Q: What is the target?

A: It is a nuclear transport factor 2 family protein from Alphaproteobacteria, possibly just one domain of it. The binder is a nanobody.

Q: Here is the target sequence: MSLKHSFAQLKAQGYDHSDIHEIKACITGADTAWAGMKFTRLTAAGTPLPPKDRASGYDLKKFEDGWRIVKLTGADAGKPLVCPVAQ

And here is the starting nanobody: QVQLQESGGGLVQAGGSLRLSCAASGSTSGIIVMGWYRQAPGKQRELVAAIILGIITMYANSVKGRFTISRDNAANTVYLQMNSLKPEDTAVYYCNVQLQSRGGGLYNYWGQGTQVTVSS

Predicted starting complex, target first:
């Protein structure tokens, strides 16, 4: 199943937007970085969609024209955001 | 170590605009994230906007379309342009900087806060 299928299911549950509560980022190598965030998914009325606490992680790479996200790595919402160990 | 100097807060009528600034000084190499948080009385501090690695911007949903974060990398200064202000935006606004030291340690620095008051 694709990401489009997952978003369609979220919309069916009333998903409208996310509120971001926490952001952390770090350099993990010469041209690599990581970013993570904690967030809550909300309906248009502002009601949280369970589970209330969610987290995501992102690998970034520096290219000639700037930084880009190159991978979604996930994160554990029940734990502090922690930078990956380099190498 | 980093010192943060915030400015630009004040009293404004609903529908008005303010621009907040936060200048970072000291050992500023290694700054990864600059951003703004706010806290109203009796409420938890919340993220308003952040800029990661100078390029990735993020906003609280309540301020999207009204607020714009930007960074002057040469001056190590972050700005928050706040347009179409509402009484609900009334809060103390705090500048936040996340920095990674040469040893890999991650540090958060916070400004003293600047009051924004929006009257009806």
């Amino acid at each position: 199943m694709s990401l489009k299928h997952s978003f369609a299911q979220l919309k069916a549950q009333g998903y409208d937007h996310s509120d971001i509560h926490e952001i952390k980022a770090c350099i993990t190598g010469a041209d690599t970085a990581w970013a993570g965030m904690k967030f809550t998914r909300l309906t248009a009325a502002g009601t949280p969609l369970p589970p209330k606490d969610r987290a995501s992680g992102y690998d970034l790479k520096k290219f000639e024209d700037g930084w880009r996200i190159v991978k979604l790595t996930g994160a554990d919402a029940g734990k502090p955001l922690v930078c990956p160990v380099a190498q | 170590q980093v010192q943060l100097q915030e400015s630009g807060g004040g009293l404004v009528q609903a529908g008005g605009s303010l621009r907040l600034s936060c200048a970072a000084s000291g050992s500023t190499s290694g700054i990864i994230v600059m951003g703004w948080y706010r806290q109203a009385p009796g409420k938890q501090r919340e993220l308003v906007a952040a800029i990661i690695l100078g390029i990735i911007t993020m906003y609280a949903n309540s301020v999207k379309g009204r607020f714009t974060i930007s960074r002057d990398n040469a001056a190590n200064t972050v700005y928050l342009q706040m347009n179409s202000l509402k009484p609900e935006d009334t809060a103390v606004y705090y500048c936040n900087v996340q920095l990674q030291s040469r040893g890999g340690g991650l540090y958060n620095y916070w400004g003293q806060g600047t009051q924004v008051t929006v009257s009806s």

Where is the site?

A: It lies mainly on target strands, along much of D16 to I27 and around M37 and W67, with loop residues from C83 to Q87 alongside. Numbering is sequential along each chain, not by an antibody scheme. All structures and outcomes here come from computation, and none from measurement.

Q: With the starting nanobody as the reference, what does N108D in CDR3 do?

A: Predicted binding is much stronger, and this mutant becomes the reference. N108 has no steady contact, while D108 just grazes target K24, whose positive charge may favor an acid. Framework Y37 and Q44 also gain contacts along target H21 to I23, though I55 loosens against target W67. The benefit may therefore involve a change in how the nanobody sits.

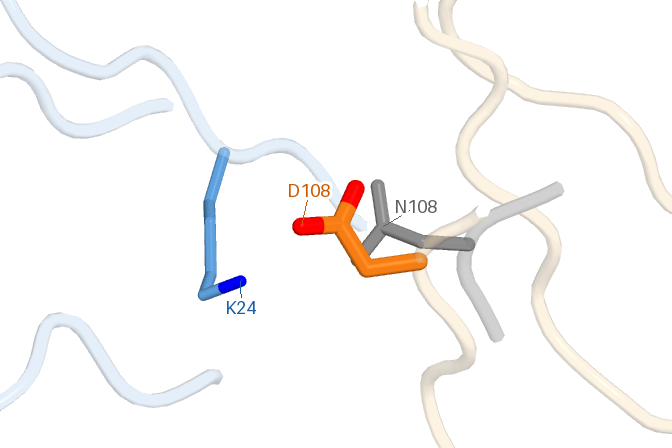
N108D is shown near target K24, with the old side chain gray, the new one orange and target residues blue. These views use one predicted model apiece and draw its polar contacts as dashes; the discussion ignores those that don't recur across predictions.

Q: What about I55F in CDR2, with Q100P and D108N in CDR3?

A: The mutant ranks far worse, with no reliable binding pose. In the reference, Q100 lies against target C26 and I27 and hydrogen-bonds to the I27 backbone, which proline's side chain cannot do. D108N undoes the earlier gain, and I55F enlarges a residue that only brushes target W67. The blame cannot be divided among them.

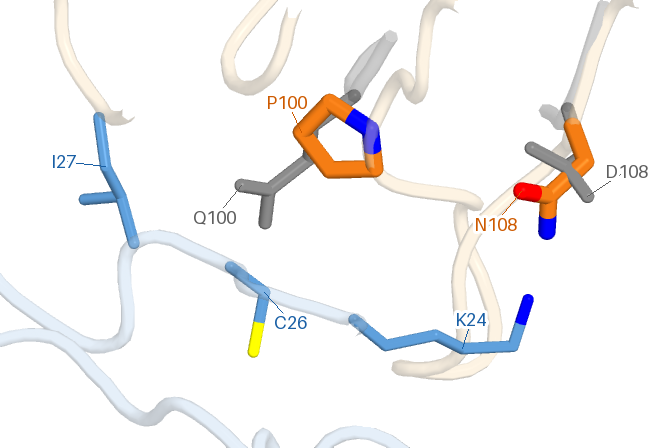
Q100P and D108N are laid onto the reference pose beside target K24, C26 and I27.

Q: And V33W in CDR1?

A: The predicted effect is strongly negative, and the model cannot place the nanobody with confidence. V33 makes only glancing contact with target A25, so there may be no room for tryptophan's large ring.

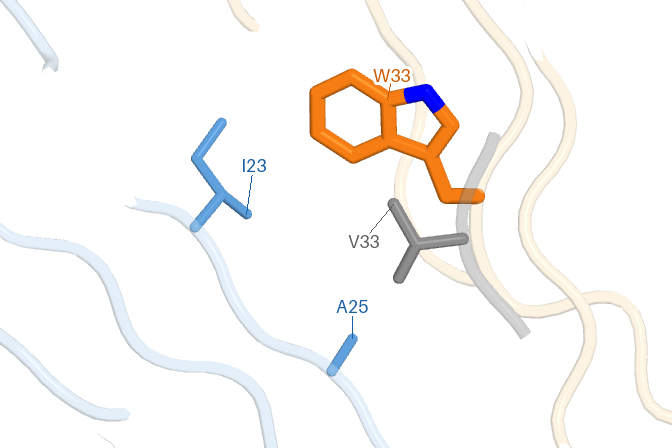
V33W is shown with target I23 and A25.

Q: How does L53K in CDR2 fare with Q98I and L106S in CDR3?

A: Predicted binding is far weaker, and no dependable pose emerges. In the reference, L53 rests on target A33 and W67, L106 rests on C26 and C83, and Q98 hydrogen-bonds to the I23 backbone. The mutations put polar groups at nonpolar contacts and remove a hydrogen-bonding side chain, so any of them could be responsible.

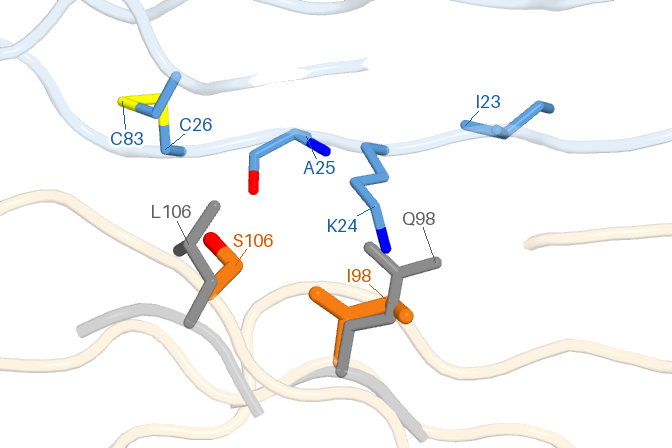
L106S and Q98I are laid onto the reference pose beside target I23, K24, A25, C26 and C83.

Q: What happens with I32T in CDR1?

A: It ranks about the same, so the reference stays. Isoleucine sits against target A25 and C26, whereas threonine keeps A25 and hydrogen-bonds to its backbone. Some framework contacts with target H21 and E22 disappear, perhaps offsetting that bond.

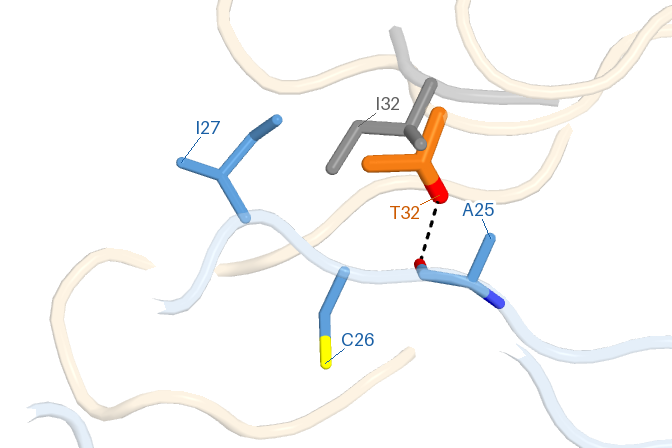
I32T is shown with target A25, C26 and I27.

Q: And G105E in CDR3?

A: Predicted binding is essentially unchanged, and the mutation is not kept. Neither glycine nor glutamate makes steady contact with the target here.

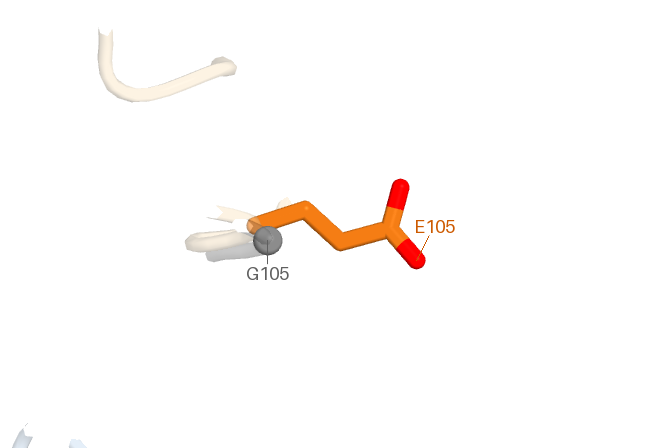
G105E is shown with no target residue close enough to draw.

Q: What does I55E do?

A: It is predicted to improve binding, and this mutant becomes the reference. Where isoleucine only skims target W67, glutamate lies against G66 and W67 and hydrogen-bonds to both the backbone and the side chain of W67. A longer side chain with a polar tip seems to suit this spot.

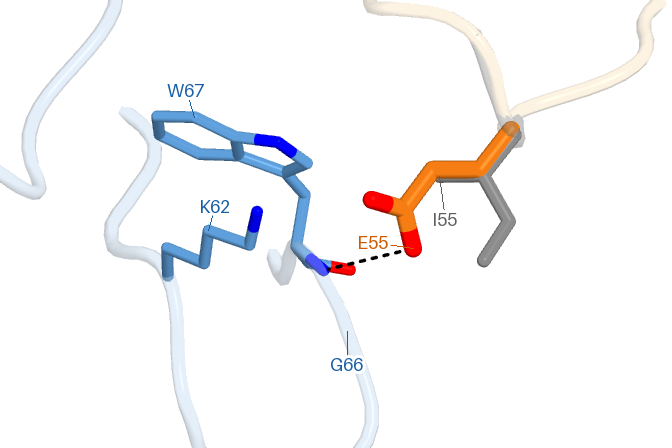
I55E is shown with target K62, G66 and W67.

Q: How does G105E behave on this reference?

A: The predicted effect is neutral again, and the reference stands. G105 grazes target A86, while glutamate finds no steady partner, so there seems little to gain or lose.

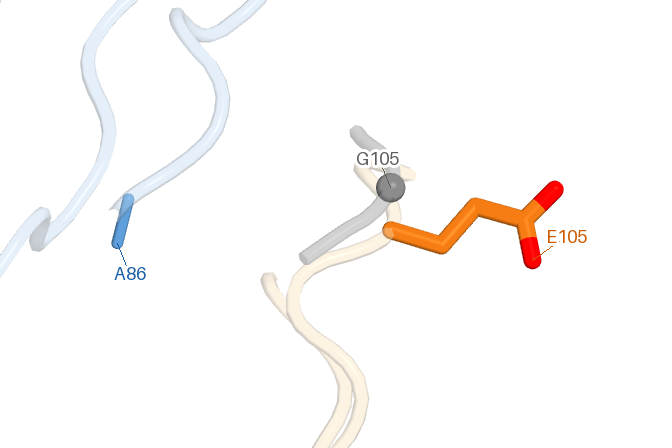
G105E is shown near target A86.

Q: What about Q98Y?

A: The mutant ranks worse. Tyrosine lies against target K24 and A25 but gives up glutamine's hydrogen bond to the I23 backbone. Binder M58 also loses target I23, and L106 loses K24. The ring seems a poor substitute for an amide that can bond to the strand.

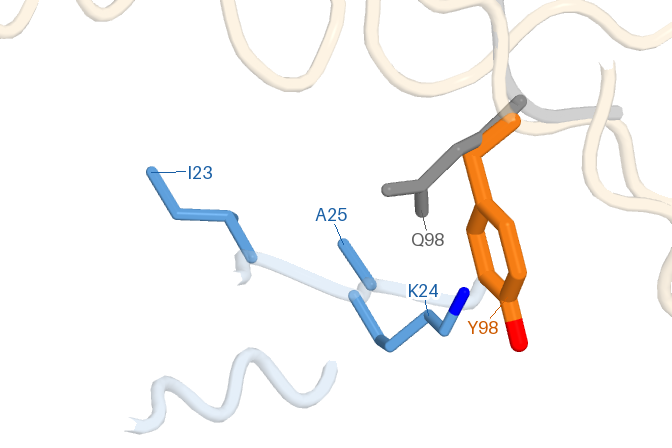
Q98Y is shown with target I23, K24 and A25.

Q: And L53G together with G103Q and D108H?

A: These are predicted to impair binding severely, leaving no trustworthy pose. Glycine removes the side chain with which L53 meets target I27, A33 and W67. Histidine removes the acid of D108, which in this reference forms a salt bridge with target K24. G103Q adds bulk to CDR3 near target A86. Each is a plausible cause, and none is isolated.

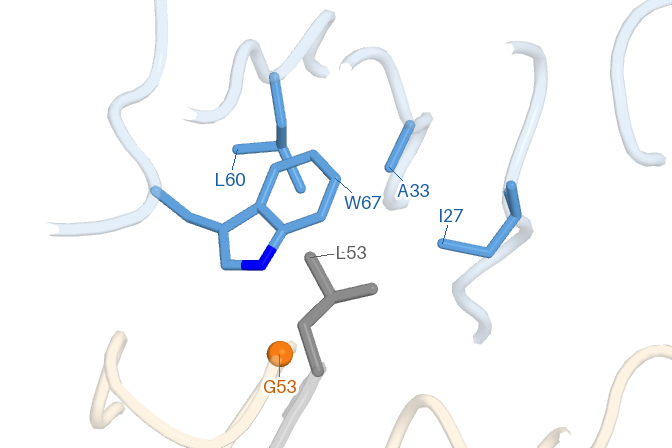
L53G is shown with target I27, A33, L60 and W67.

Q: What comes of combining I32T, S101L and G105E?

A: Predicted binding is stronger, and all three pass into the reference. T32 again hydrogen-bonds to the backbone of target A25. Position 101 in CDR3 has no steady contact before or after, and E105 only brushes target A86 and Q87. Elsewhere, binder L53 and L106 reach A25, and G103 forms a backbone hydrogen bond with Q87.

I32T and G105E were each neutral alone, but S101L has no mutant of its own, so no single mutation earns the credit. The loops may settle differently in combination.

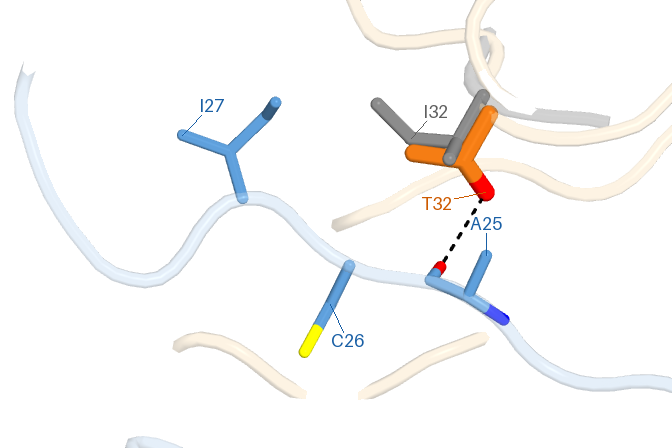
I32T is shown with target A25, C26 and I27.

Q: What does Q100V do?

A: It ranks far worse. Valine still touches target C26 but loses I27, including the hydrogen bond to its backbone. Binder L106 also comes away from A25 and C26. Glutamine's reach and amide probably help hold this part of CDR3 against the strand.

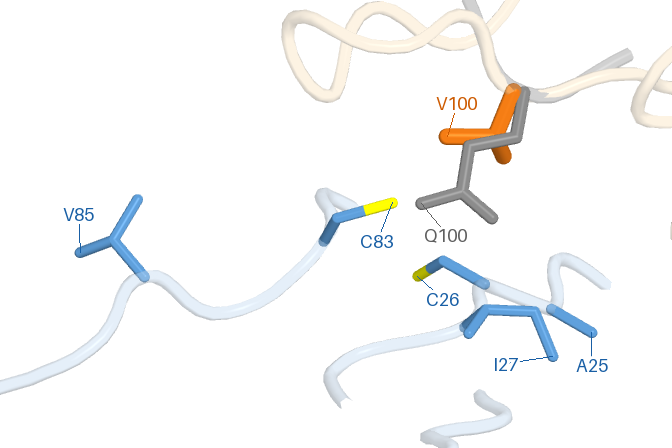
Q100V is shown with target A25, C26, I27, C83 and V85.

Q: And G103S?

A: The ranking hardly moves, and glycine stays. Both residues make the same hydrogen bond with target Q87. It runs from backbone to backbone, which may be why a small side chain makes little difference.

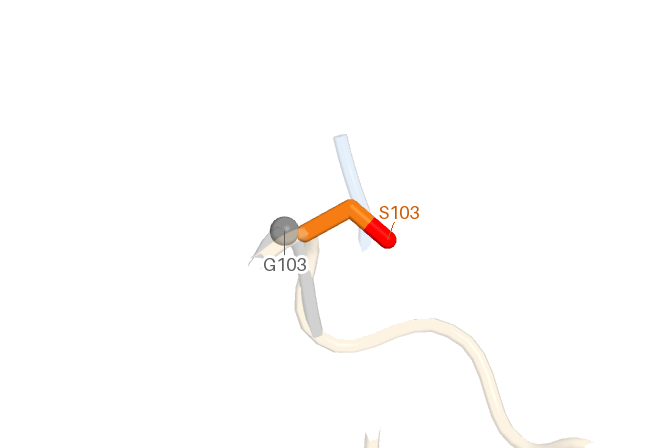
G103S is shown with no target residue close enough to draw.

Q: How does E55V fare?

A: The predicted effect is negative. In this reference, E55 forms a salt bridge with target K62, hydrogen-bonds to the W67 backbone and lies against G66 and W67. Valine keeps only nonpolar contact with W67, and framework Y37 loses its bond to the target I23 backbone. As with isoleucine earlier, hydrophobic contact alone seems to offer less than the acid does.

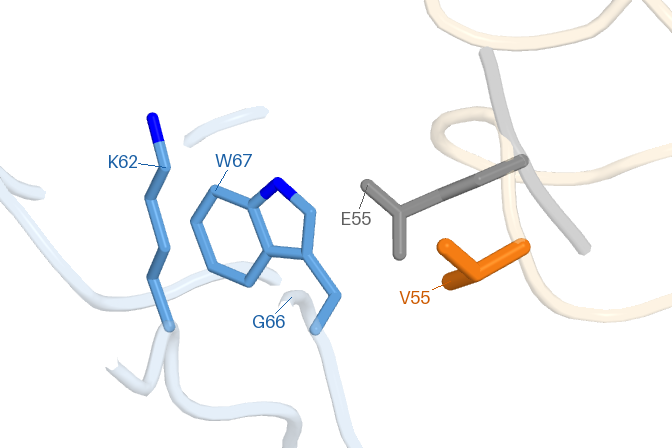
E55V is shown with target K62, G66 and W67.

Q: What about L106E?

A: Predicted binding is weaker. Leucine nestles against target K24, A25, C26 and C83. Glutamate keeps C83 and gains a salt bridge with K24, but loses A25 and C26. The hydrogen bonds from binder Q98 to the A25 backbone and from G103 to Q87 also go. The new charge pair apparently cannot make up for the lost nonpolar fit.

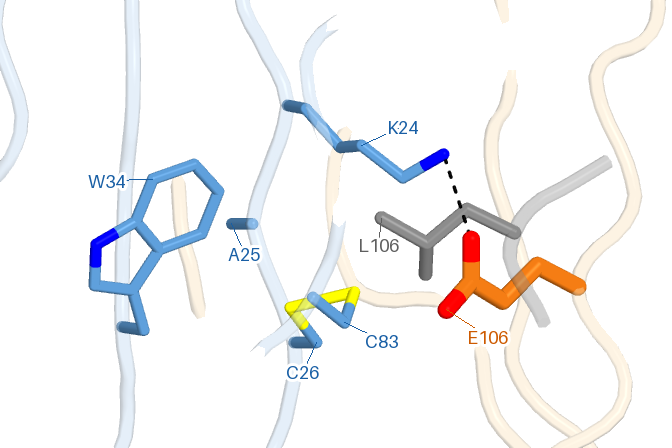
L106E is shown with target K24, A25, C26, W34 and C83.

Q: And T32I, E55I and D108N together?

A: This mutant, which restores three starting residues, ranks far worse. I32 touches target A25 and I27 but lacks the backbone hydrogen bond, I55 retains only nonpolar contact with W67, and N108 loses the salt bridge to K24. Framework contacts with target I20, H21 and I23 loosen too. The drop fits the earlier gains from both acids, though each mutation's share is unknown.

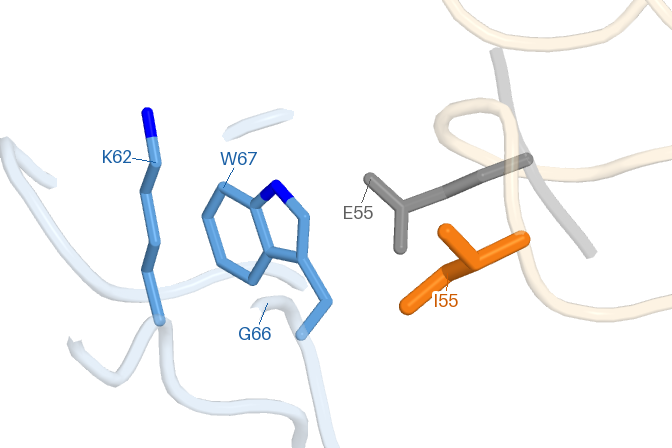
E55I is shown with target K62, G66 and W67.

Q: Which design comes out best overall?

A: It is the reference carrying I32T, I55E, S101L, G105E and N108D. It ranks far better than the start, and its interface is predicted with confidence.

Its sequence is: QVQLQESGGGLVQAGGSLRLSCAASGSTSGITVMGWYRQAPGKQRELVAAIILGEITMYANSVKGRFTISRDNAANTVYLQMNSLKPEDTAVYYCNVQLQLRGGELYDYWGQGTQVTVSS

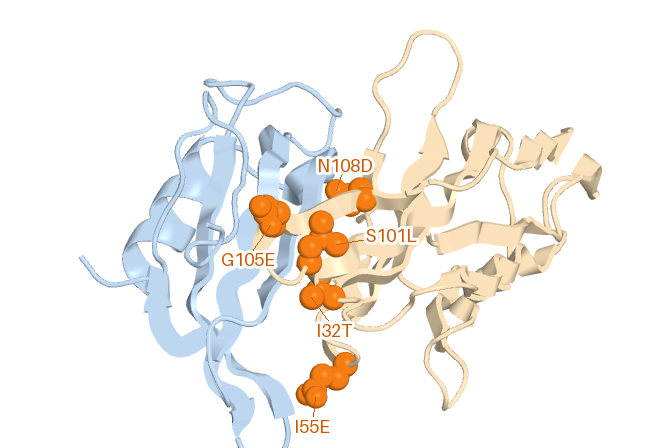
The final complex is shown with the target pale blue, the binder pale orange and side chains that differ from the start as orange spheres.

Q: What does this target want from a binder?

A: The predictions favor hydrogen bonds to the target backbone from I20 to I27, supplied by binder L47, Y37, Q98, T32 and Q100. Glutamine is favored at binder positions 98 and, especially, 100, while 32 accepts threonine or isoleucine. They also favor acids at binder positions 108 and 55, facing target K24 and the K62 and W67 patch respectively.

Nonpolar contact is favored at binder L106, against target A25, C26 and C83. Binder L53 probably plays a similar part against target A33 and W67, although it is only ever changed alongside other residues. Binder position 103 tolerates serine, and 105 tolerates glutamate.

The predictions argue against tryptophan at binder position 33, against trading the glutamines or acids for residues that lose their polar contacts, and against giving up the leucine at 106 for a salt bridge.